# Minibinder design against a nuclear transport factor 2 family protein

A phenylalanine on one of the target's strands lies beneath both helices of a 64-residue minibinder. The target is a nuclear transport factor 2 family protein from Paludibacterium sp., and the site consists mostly of strands and their adjoining loops. Every structure and outcome here is computed, and none has been measured.

Target sequence: MARQINGAVKVARAYFEAMANKDVAGVLALAAEQVTCDSPAGSLSGVQAYRGFHEGFARMLEKLTLQALFGDEERAVIVYRADTLPVKGGYVTEHLTVRAGKIVADQFIYDAAPYAAYLAALPQR

Starting binder: SELSSTEKAQVVKKVVKYFAEYEKRNPGAGFLKKLREQIPVMKDILKKKGDEDAKEAIKILDKL

Modelled complex:
């Protein structure tokens, strides 16, 4: 299968727009079934775990602001600020690896502690 | 794309500074180490562009 010029750039733009619009289905449409996700909160494998991560993020999300995007045919790095219920204006970076138009790996860098504290403070049953 | 390569590198510099301040308060978090592992990816992408603006951006990233 031939690679598209700047294919990962196009995927990363669509991914960021979907995430910013809380369109989790749109995010998953760009992800491979066996996508891996590495983050300060832990490592996840498979599109169902990736869905759960993004659903949780979407519930807390107020606004994303794109700061920079680097990319070529197979790799992208996205830098943005996130305004969320627990964190305002925090920097997040994501290194995306793309194959055949799908995200196969996603590495997040962000401060996970305030998110964990927020979730722990929610009412329990 | 709207930001030049140099402008993108200045954003990365801000992010490095942000996590450096964070690690003063939270020693051992390891975010700078992980971010610095992403910088070579950015530099490889810029090397493929190869124009003068990309070369200047690489010089900025080399200092981080």
């Amino acid at each position: 299968m031939a690679r598209q010029i700047n294919g990962a750039v196009k995927v990363a733009r669509a991914y960021f727009e979907a995430m910013a619009n809380k369109d989790v289905a749109g995010v998953l449409a760009l992800a491979a079934e066996q996508v891996t996700c590495d983050s300060p909160a832990g490592s996840l494998s498979g599109v169902q775990a990736y869905r759960g991560f993004h659903e949780g993020f979407a519930r807390m999300l107020e606004k994303l602001t794109l700061q920079a995007l680097f990319g070529d045919e197979e790799r992208a790095v996205i830098v943005y600020r996130a305004d969320t219920l627990p964190v305002k204006g925090g920097y997040v970076t994501e290194h995306l690896t793309v194959r055949a138009g799908k995200i196969v790996a996603d590495q997040f860098i962000y401060d996970a502690a305030p998110y964990a504290a927020y979730l722990a403070a929610l009412p329990q049953r | 794309s709207e930001l030049s390569s140099t402008e993108k590198a200045q954003v990365v510099k801000k992010v490095v500074k942000y996590f450096a301040e964070y690690e003063k308060r939270n020693p051992g978090a390891g975010f700078l180490k992980k971010l610095r592992e992403q910088i070579p990816v950015m530099k490889d992408i810029l090397k493929k562009k190869g124009d003068e603006d990309a070369k200047e951006a690489i010089k900025i990233l080399d200092k981080l």

The binder's first helix runs past that phenylalanine, Phe70, toward target Tyr91 and Asp111. Its second helix returns across target Ile109 and His95 toward a charged patch formed by Asp72, Glu73 and Arg75. Each trial changes binder residues in the parent, meaning the best design so far.

Trial 1. Ala9→Ser + Leu46→Ser alters two neighbours of target Phe70: Ala9 grazes it from the first helix, and Leu46 rests against it from the second. In this variant, predicted binding is much weaker than in the parent. Neither serine keeps a steady target contact. Losing nonpolar cover over the ring is the likely cost, though this pair cannot assign it to either change.

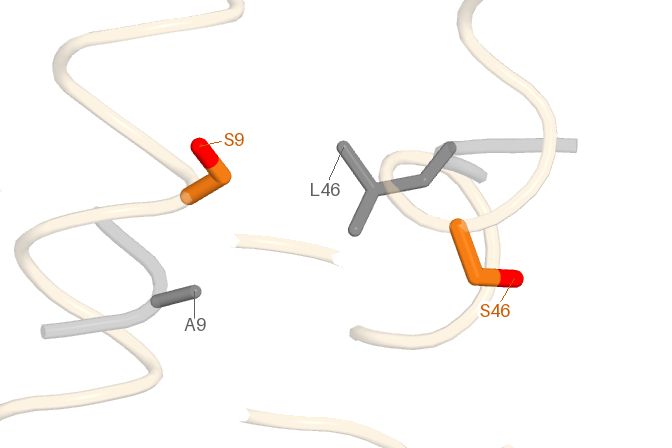
Ala9→Ser + Leu46→Ser, with the old binder overlaid on the new pose; old side chains are gray, new ones orange, and target residues, where drawn, blue. Each close-up shows one of several predicted models, with close polar atoms joined by dashes; the text goes by what most predictions agree on, which may be fewer bonds.

Trial 2. Leu46→Lys replaces the same leucine on target Phe70 with a long, charged side chain. The change tends to worsen modelled binding greatly. Lys46 finds no lasting partner on the target, which suggests that a flexible chain with a charged tip cannot stand in for leucine's branched hydrocarbon.

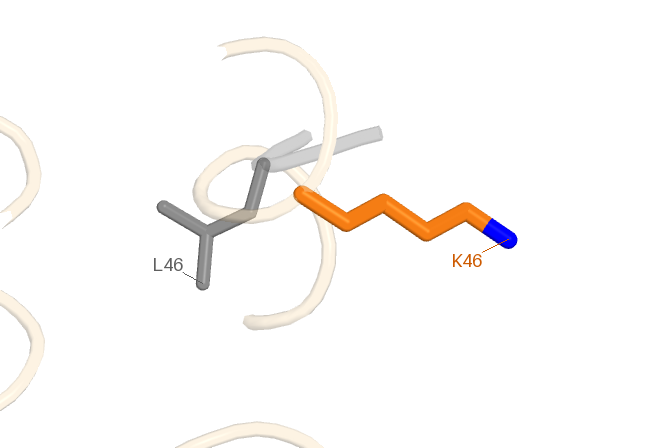
Leu46→Lys, with the old binder overlaid on the new pose.

Trial 3. Lys8→Tyr changes a first-helix residue that lies along target Ala68, Leu69 and Phe70 and hydrogen-bonds to the Leu69 backbone. The variant is expected to bind far less tightly than the parent. Tyr8 touches target Ala68, Phe70 and Val77 but loses Leu69 altogether, while binder Val12 comes off Phe70. The ring probably both forfeits a useful hydrogen bond and disturbs nearby packing.

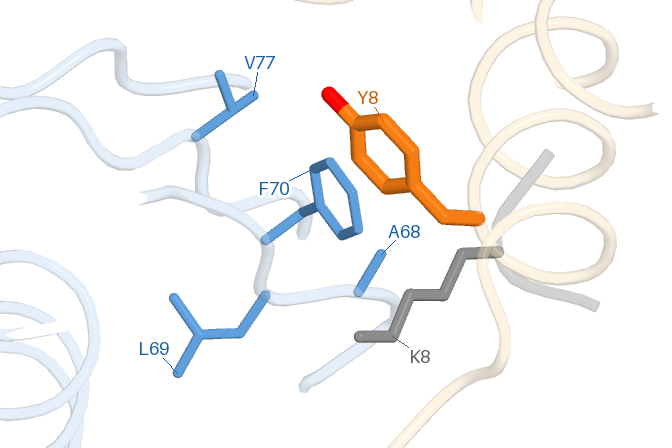
Lys8→Tyr with target Ala68, Leu69, Phe70 and Val77.

Trial 4. Met42→Tyr + Asp44→Tyr acts on the second helix, where Met42 contacts target Phe70 and Val77, and Asp44 forms a salt bridge with target Arg75. Here the computed association is weaker than in the parent. Tyr42 keeps both contacts and adds a hydrogen bond to target His95, whereas Tyr44 only brushes target Asp72. The salt bridge disappears, and binder Lys8 and Gln38 each lose a hydrogen bond, which together may outweigh the gain.

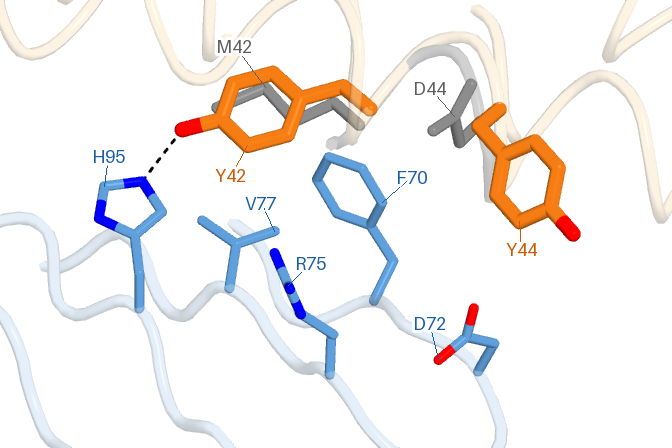
Met42→Tyr + Asp44→Tyr with target Phe70, Asp72, Arg75, Val77 and His95.

Trial 5. Lys8→Asn + Val11→Phe changes the lysine bonded to target Leu69 and a first-helix valine nestled among target Gln67, Ala68 and Val79. The pair tends to worsen predicted binding. Asn8 preserves the backbone hydrogen bond but no longer packs against Leu69, and Phe11 reaches only Gln67. The phenyl ring may be too large for the valine's place, but either change could be responsible.

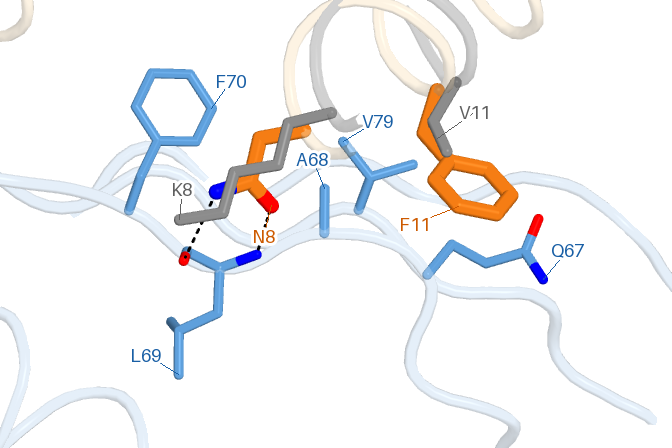
Lys8→Asn + Val11→Phe with target Gln67, Ala68, Leu69, Phe70 and Val79.

Trial 6. Val11→Thr + Met42→Trp replaces the valine beside target Gln67, Ala68 and Val79 and the methionine on target Phe70 and Val77. By prediction, the variant should bind much less tightly than the parent. Both new residues retain those contacts, and Trp42 adds a hydrogen bond to target His95. However, binder Gln38 loses its hold on target Thr93 and Ile109. Crowding by tryptophan and partial burial of threonine's hydroxyl are both plausible costs.

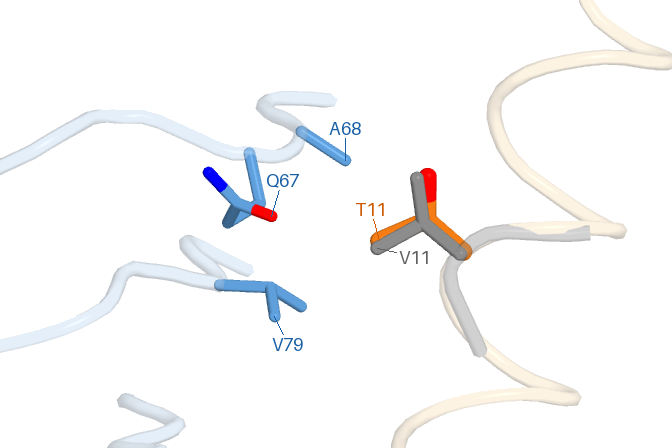
Val11→Thr with target Gln67, Ala68 and Val79.

Trial 7. Ala9→Leu + Ile45→Tyr enlarges the alanine that skims target Phe70 and a second-helix isoleucine lying over target Phe70, Gly71 and Asp72. In this variant, modelled binding is about as strong as in the parent, which is retained. Leu9 now packs against Phe70 and Tyr45 keeps Phe70 and Gly71, but binder Lys48 loses its salt bridge to Asp72. Gains and losses may cancel.

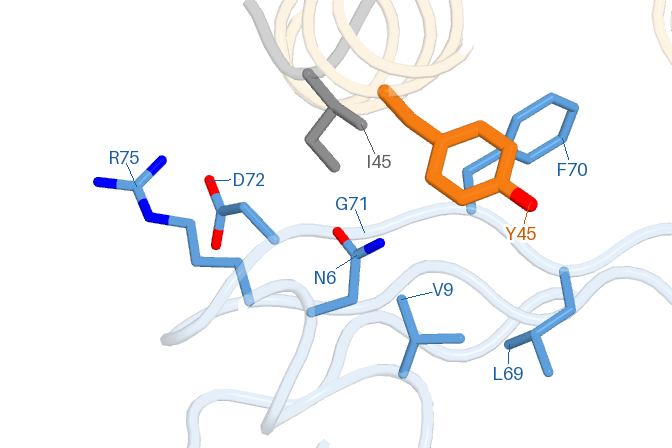
Ile45→Tyr with target residues including Phe70, Gly71, Asp72 and Arg75.

Trial 8. Consider Leu46→Ala, which trims the leucine on target Phe70 to a methyl group. It sharply worsens computed binding. Ala46 makes no steady contact, and the other interface contacts are unchanged. Together with the serine and lysine variants, this suggests that position 46 needs both reach and nonpolar character.

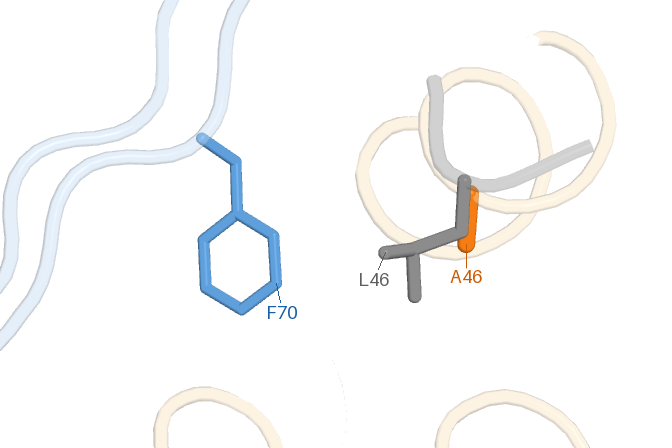
Leu46→Ala with target Phe70.

Trial 9. Glu2→Ala removes a charge from the binder's N-terminal loop, where the glutamate pairs with Arg13 on a target helix. The variant is predicted to bind less tightly than the parent. Ala2 has no stable partner and no other contact changes, so this peripheral salt bridge appears to contribute.

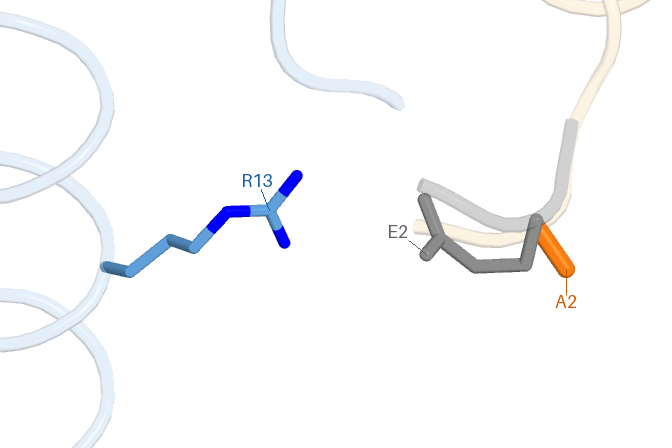
Glu2→Ala with target Arg13.

Trial 10. Lys14→Tyr + Asp44→Met replaces a first-helix lysine that scarcely reaches target Tyr91 and the aspartate paired with target Arg75. In this variant, expected affinity is far lower than in the parent. Tyr14 settles against Tyr91, but Met44 only skims target Asp72 and Arg75. Binder Val11 also leaves target Val79, and binder Phe19 leaves target Ile109 and Tyr110. The new aromatic contact probably cannot repay the lost salt bridge and first-helix packing.

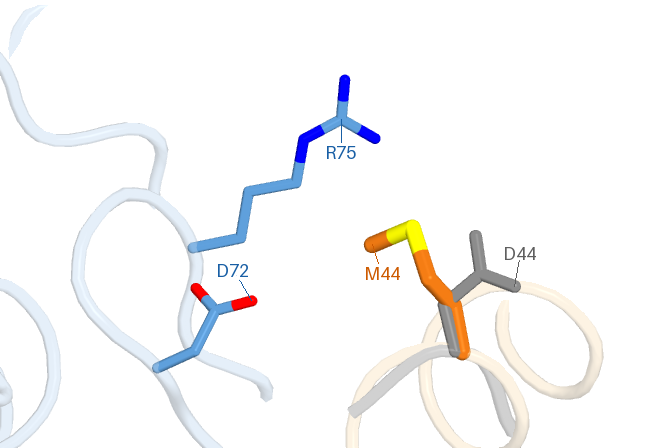
Asp44→Met with target Asp72 and Arg75.

Trial 11. Lys34→Arg + Ile45→Asn changes two second-helix residues, the lysine against target Ile109 and the isoleucine over target Phe70, Gly71 and Asp72. The pair tends to worsen predicted binding severely. The binder cannot be placed reliably, so its new contacts are unknown. A small polar residue beside Phe70 is a reasonable suspect, but the arginine cannot be excluded.

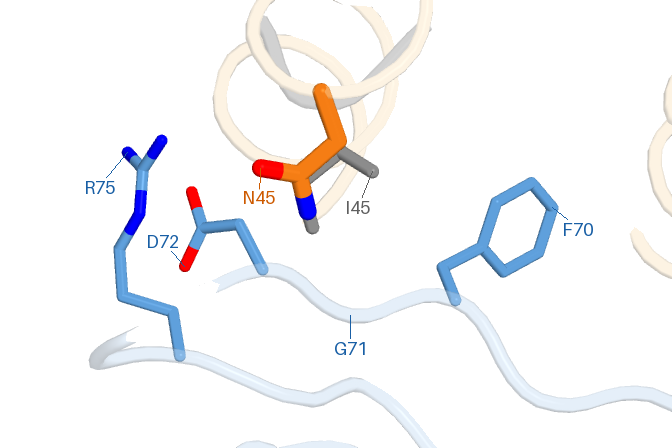
Ile45→Asn, with the variant overlaid on the parent's pose, beside target Phe70, Gly71, Asp72 and Arg75.

Trial 12. Glu2→Val + Lys34→Ile puts nonpolar residues in place of the partners of target Arg13 and Ile109, respectively. The variant is expected to bind much less tightly than the parent. Val2 loses the salt bridge, and although Ile34 touches target Gln107 and Ile109, binder Phe31, Gln38 and Val41 each shed a contact. Given trial 9, the missing bridge likely explains part of the drop.

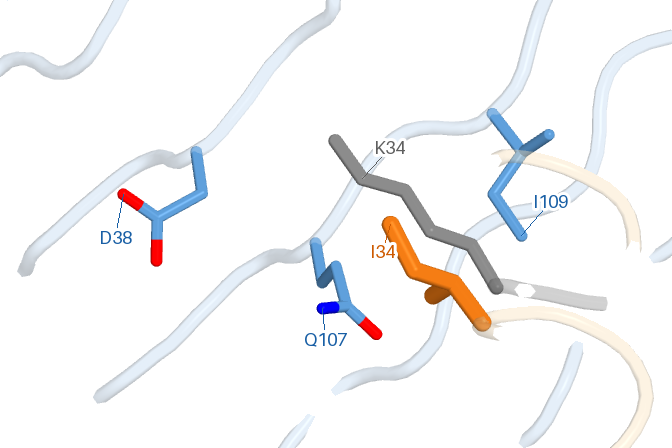
Lys34→Ile with target Asp38, Gln107 and Ile109.

Trial 13. Phe31→Tyr + Met42→Val adds a hydroxyl to a second-helix ring that contacts target Pro40, Ile109, Tyr110 and Asp111, and shortens the residue on target Phe70 and Val77. In this variant, predicted binding is stronger than in the parent, and both changes are carried forward. Tyr31 keeps Pro40 and Asp111 and hydrogen-bonds to the backbone of target Ala112, while Val42 preserves the methionine's contacts. The benefit could come from the new bond, the more compact side chain, or both.

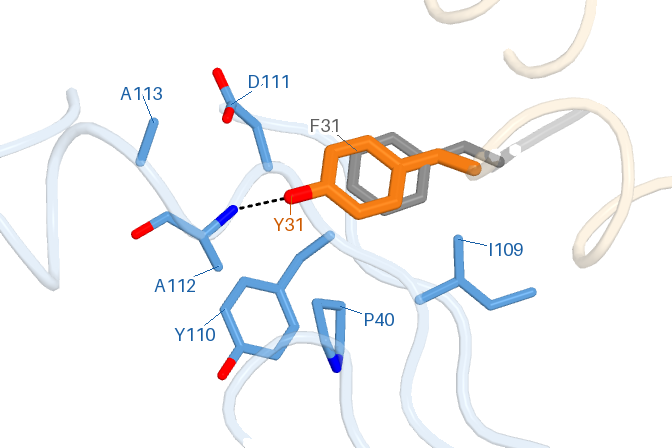
Phe31→Tyr with target Pro40 and Ile109 through Ala113.

Trial 14. Consider Tyr31→Met + Lys48→Val, which replaces the tyrosine bonded to target Ala112 and a second-helix lysine that pairs with target Asp72 near target Arg75. It tends to leave modelled binding alone, so the parent stays. Met31 lies against target Pro40 and Ile109, Val48 has no steady contact, and binder Asp44 loses its salt bridge. Nonpolar packing and relief of repulsion from Arg75 may offset the lost polar interactions.

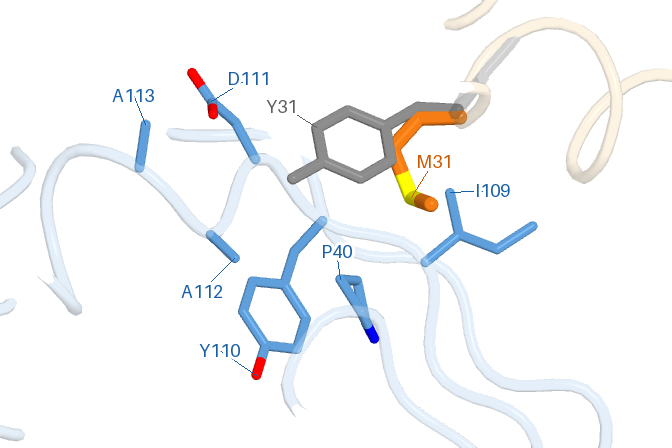
Tyr31→Met with target Pro40 and Ile109 through Ala113.

Trial 15. Leu35→Tyr + Val42→Trp adds bulk to the second helix, where Leu35 lightly touches target Thr93 and Ile109, and Val42 sits on target Phe70 and Val77. The variant is computed to bind far less tightly than the parent. No dependable arrangement of the complex emerges, so contacts cannot explain the result. Overcrowding is plausible, and would fit the earlier variants with aromatic residues at position 42.

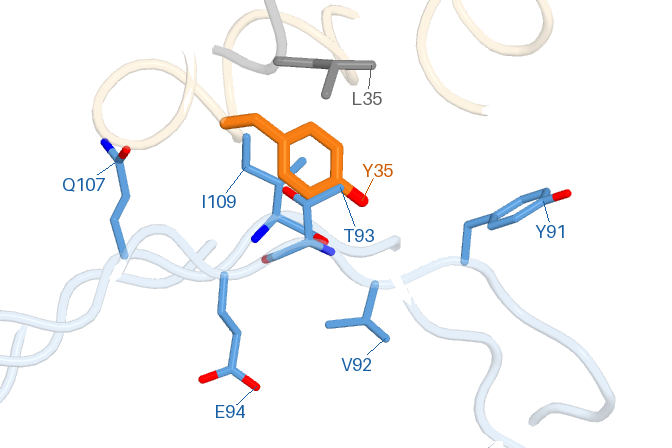
Leu35→Tyr, with the variant overlaid on the parent's pose, near target Tyr91, Thr93, Gln107 and Ile109.

Trial 16. Gln38→Glu puts a charge midway along the second helix, where the glutamine hydrogen-bonds to target Thr93 and Gln107 and touches target His95 and Ile109. In this variant, modelled binding is stronger than in the parent, and the change is kept. Glu38 packs against His95 and hydrogen-bonds to it, giving up the other partners. A carboxylate is a strong acceptor for a histidine NH, so this pairing may be worth more than the neutral bonds it replaces.

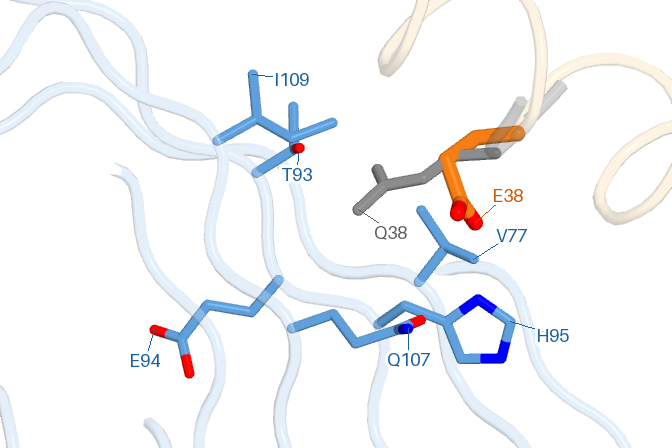
Gln38→Glu with target residues including Thr93, His95, Gln107 and Ile109.

Trial 17. Tyr22→Leu + Glu23→Asp alters the end of the first helix, where Tyr22 touches and hydrogen-bonds to target Asp111, and Glu23 has no regular target contact. The pair tends to improve predicted binding, and the variant becomes the parent. Leu22 stays against Asp111 without the hydrogen bond, and Asp23 remains unengaged. Binder Tyr18 and Phe19 gain contacts with target Gly90 and Tyr91, respectively. The helix may seat better, though neither change can be credited alone.

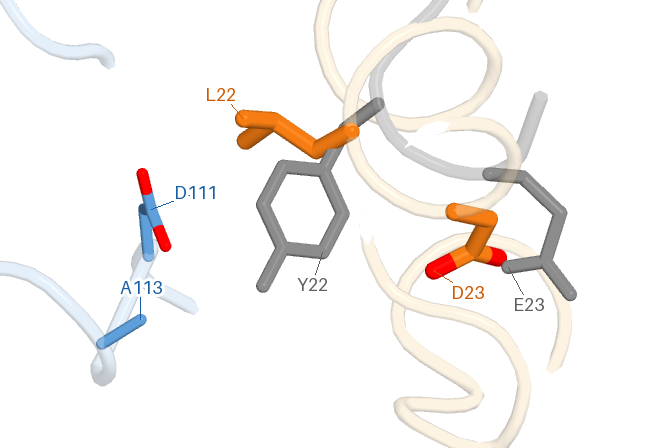
Tyr22→Leu + Glu23→Asp with target Asp111 and Ala113.

Trial 18. Val11→Ile + Leu22→Arg enlarges the valine among target Gln67, Ala68 and Val79 and replaces the leucine against target Asp111. By prediction, the variant should bind about as well as the parent, which is retained. Arg22 forms a salt bridge with Asp111, and binder Asn26 and Tyr31 add hydrogen bonds to it, but Ile11 touches only Gln67. Poorer packing may cancel the polar gains, or those gains may be small because water competes for the same groups.

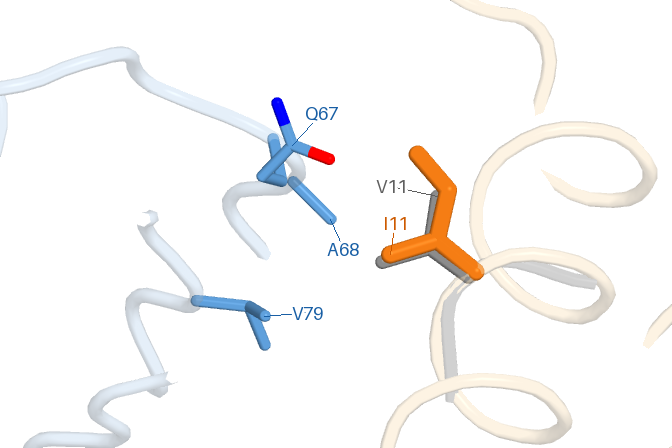
Val11→Ile with target Gln67, Ala68 and Val79.

The best design overall comes from trial 17 and carries Tyr22→Leu + Glu23→Asp + Phe31→Tyr + Gln38→Glu + Met42→Val. It is predicted to bind far better than the starting binder, and its interface is modelled with confidence.

Final binder: SELSSTEKAQVVKKVVKYFAELDKRNPGAGYLKKLREEIPVVKDILKKKGDEDAKEAIKILDKL

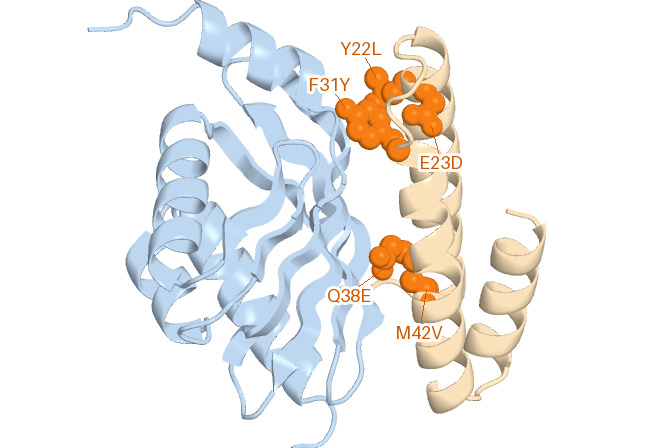
The whole final complex, with the target pale blue, the binder pale orange and side chains that differ from the start as orange spheres.

The predictions favor a binder that surrounds target Phe70 with nonpolar side chains, here Val12, Val42, Ile45 and Leu46. The evidence is clearest for Leu46, where small or charged replacements fare badly. Along the first helix, they favor lysine at position 8 to reach the backbone of target Leu69, and a compact valine at 11. Binder Val15, Tyr18 and Phe19 cover target Tyr91, although no trial changes them.

The favored polar partners are glutamate at binder position 2 for target Arg13 and glutamate at 38 for target His95, each supported by a single change. Near target Asp111, paired changes suggest more freedom, with leucine or arginine at binder position 22 and tyrosine or methionine at 31.

The predictions argue against uncovering target Phe70, placing tyrosine at binder position 8, or removing the charge of binder Glu2. Less directly, they disfavor large aromatics at binder position 42 and bulky, uncharged replacements for binder Asp44. An added contact appears to help little when it displaces existing packing or hydrogen bonds.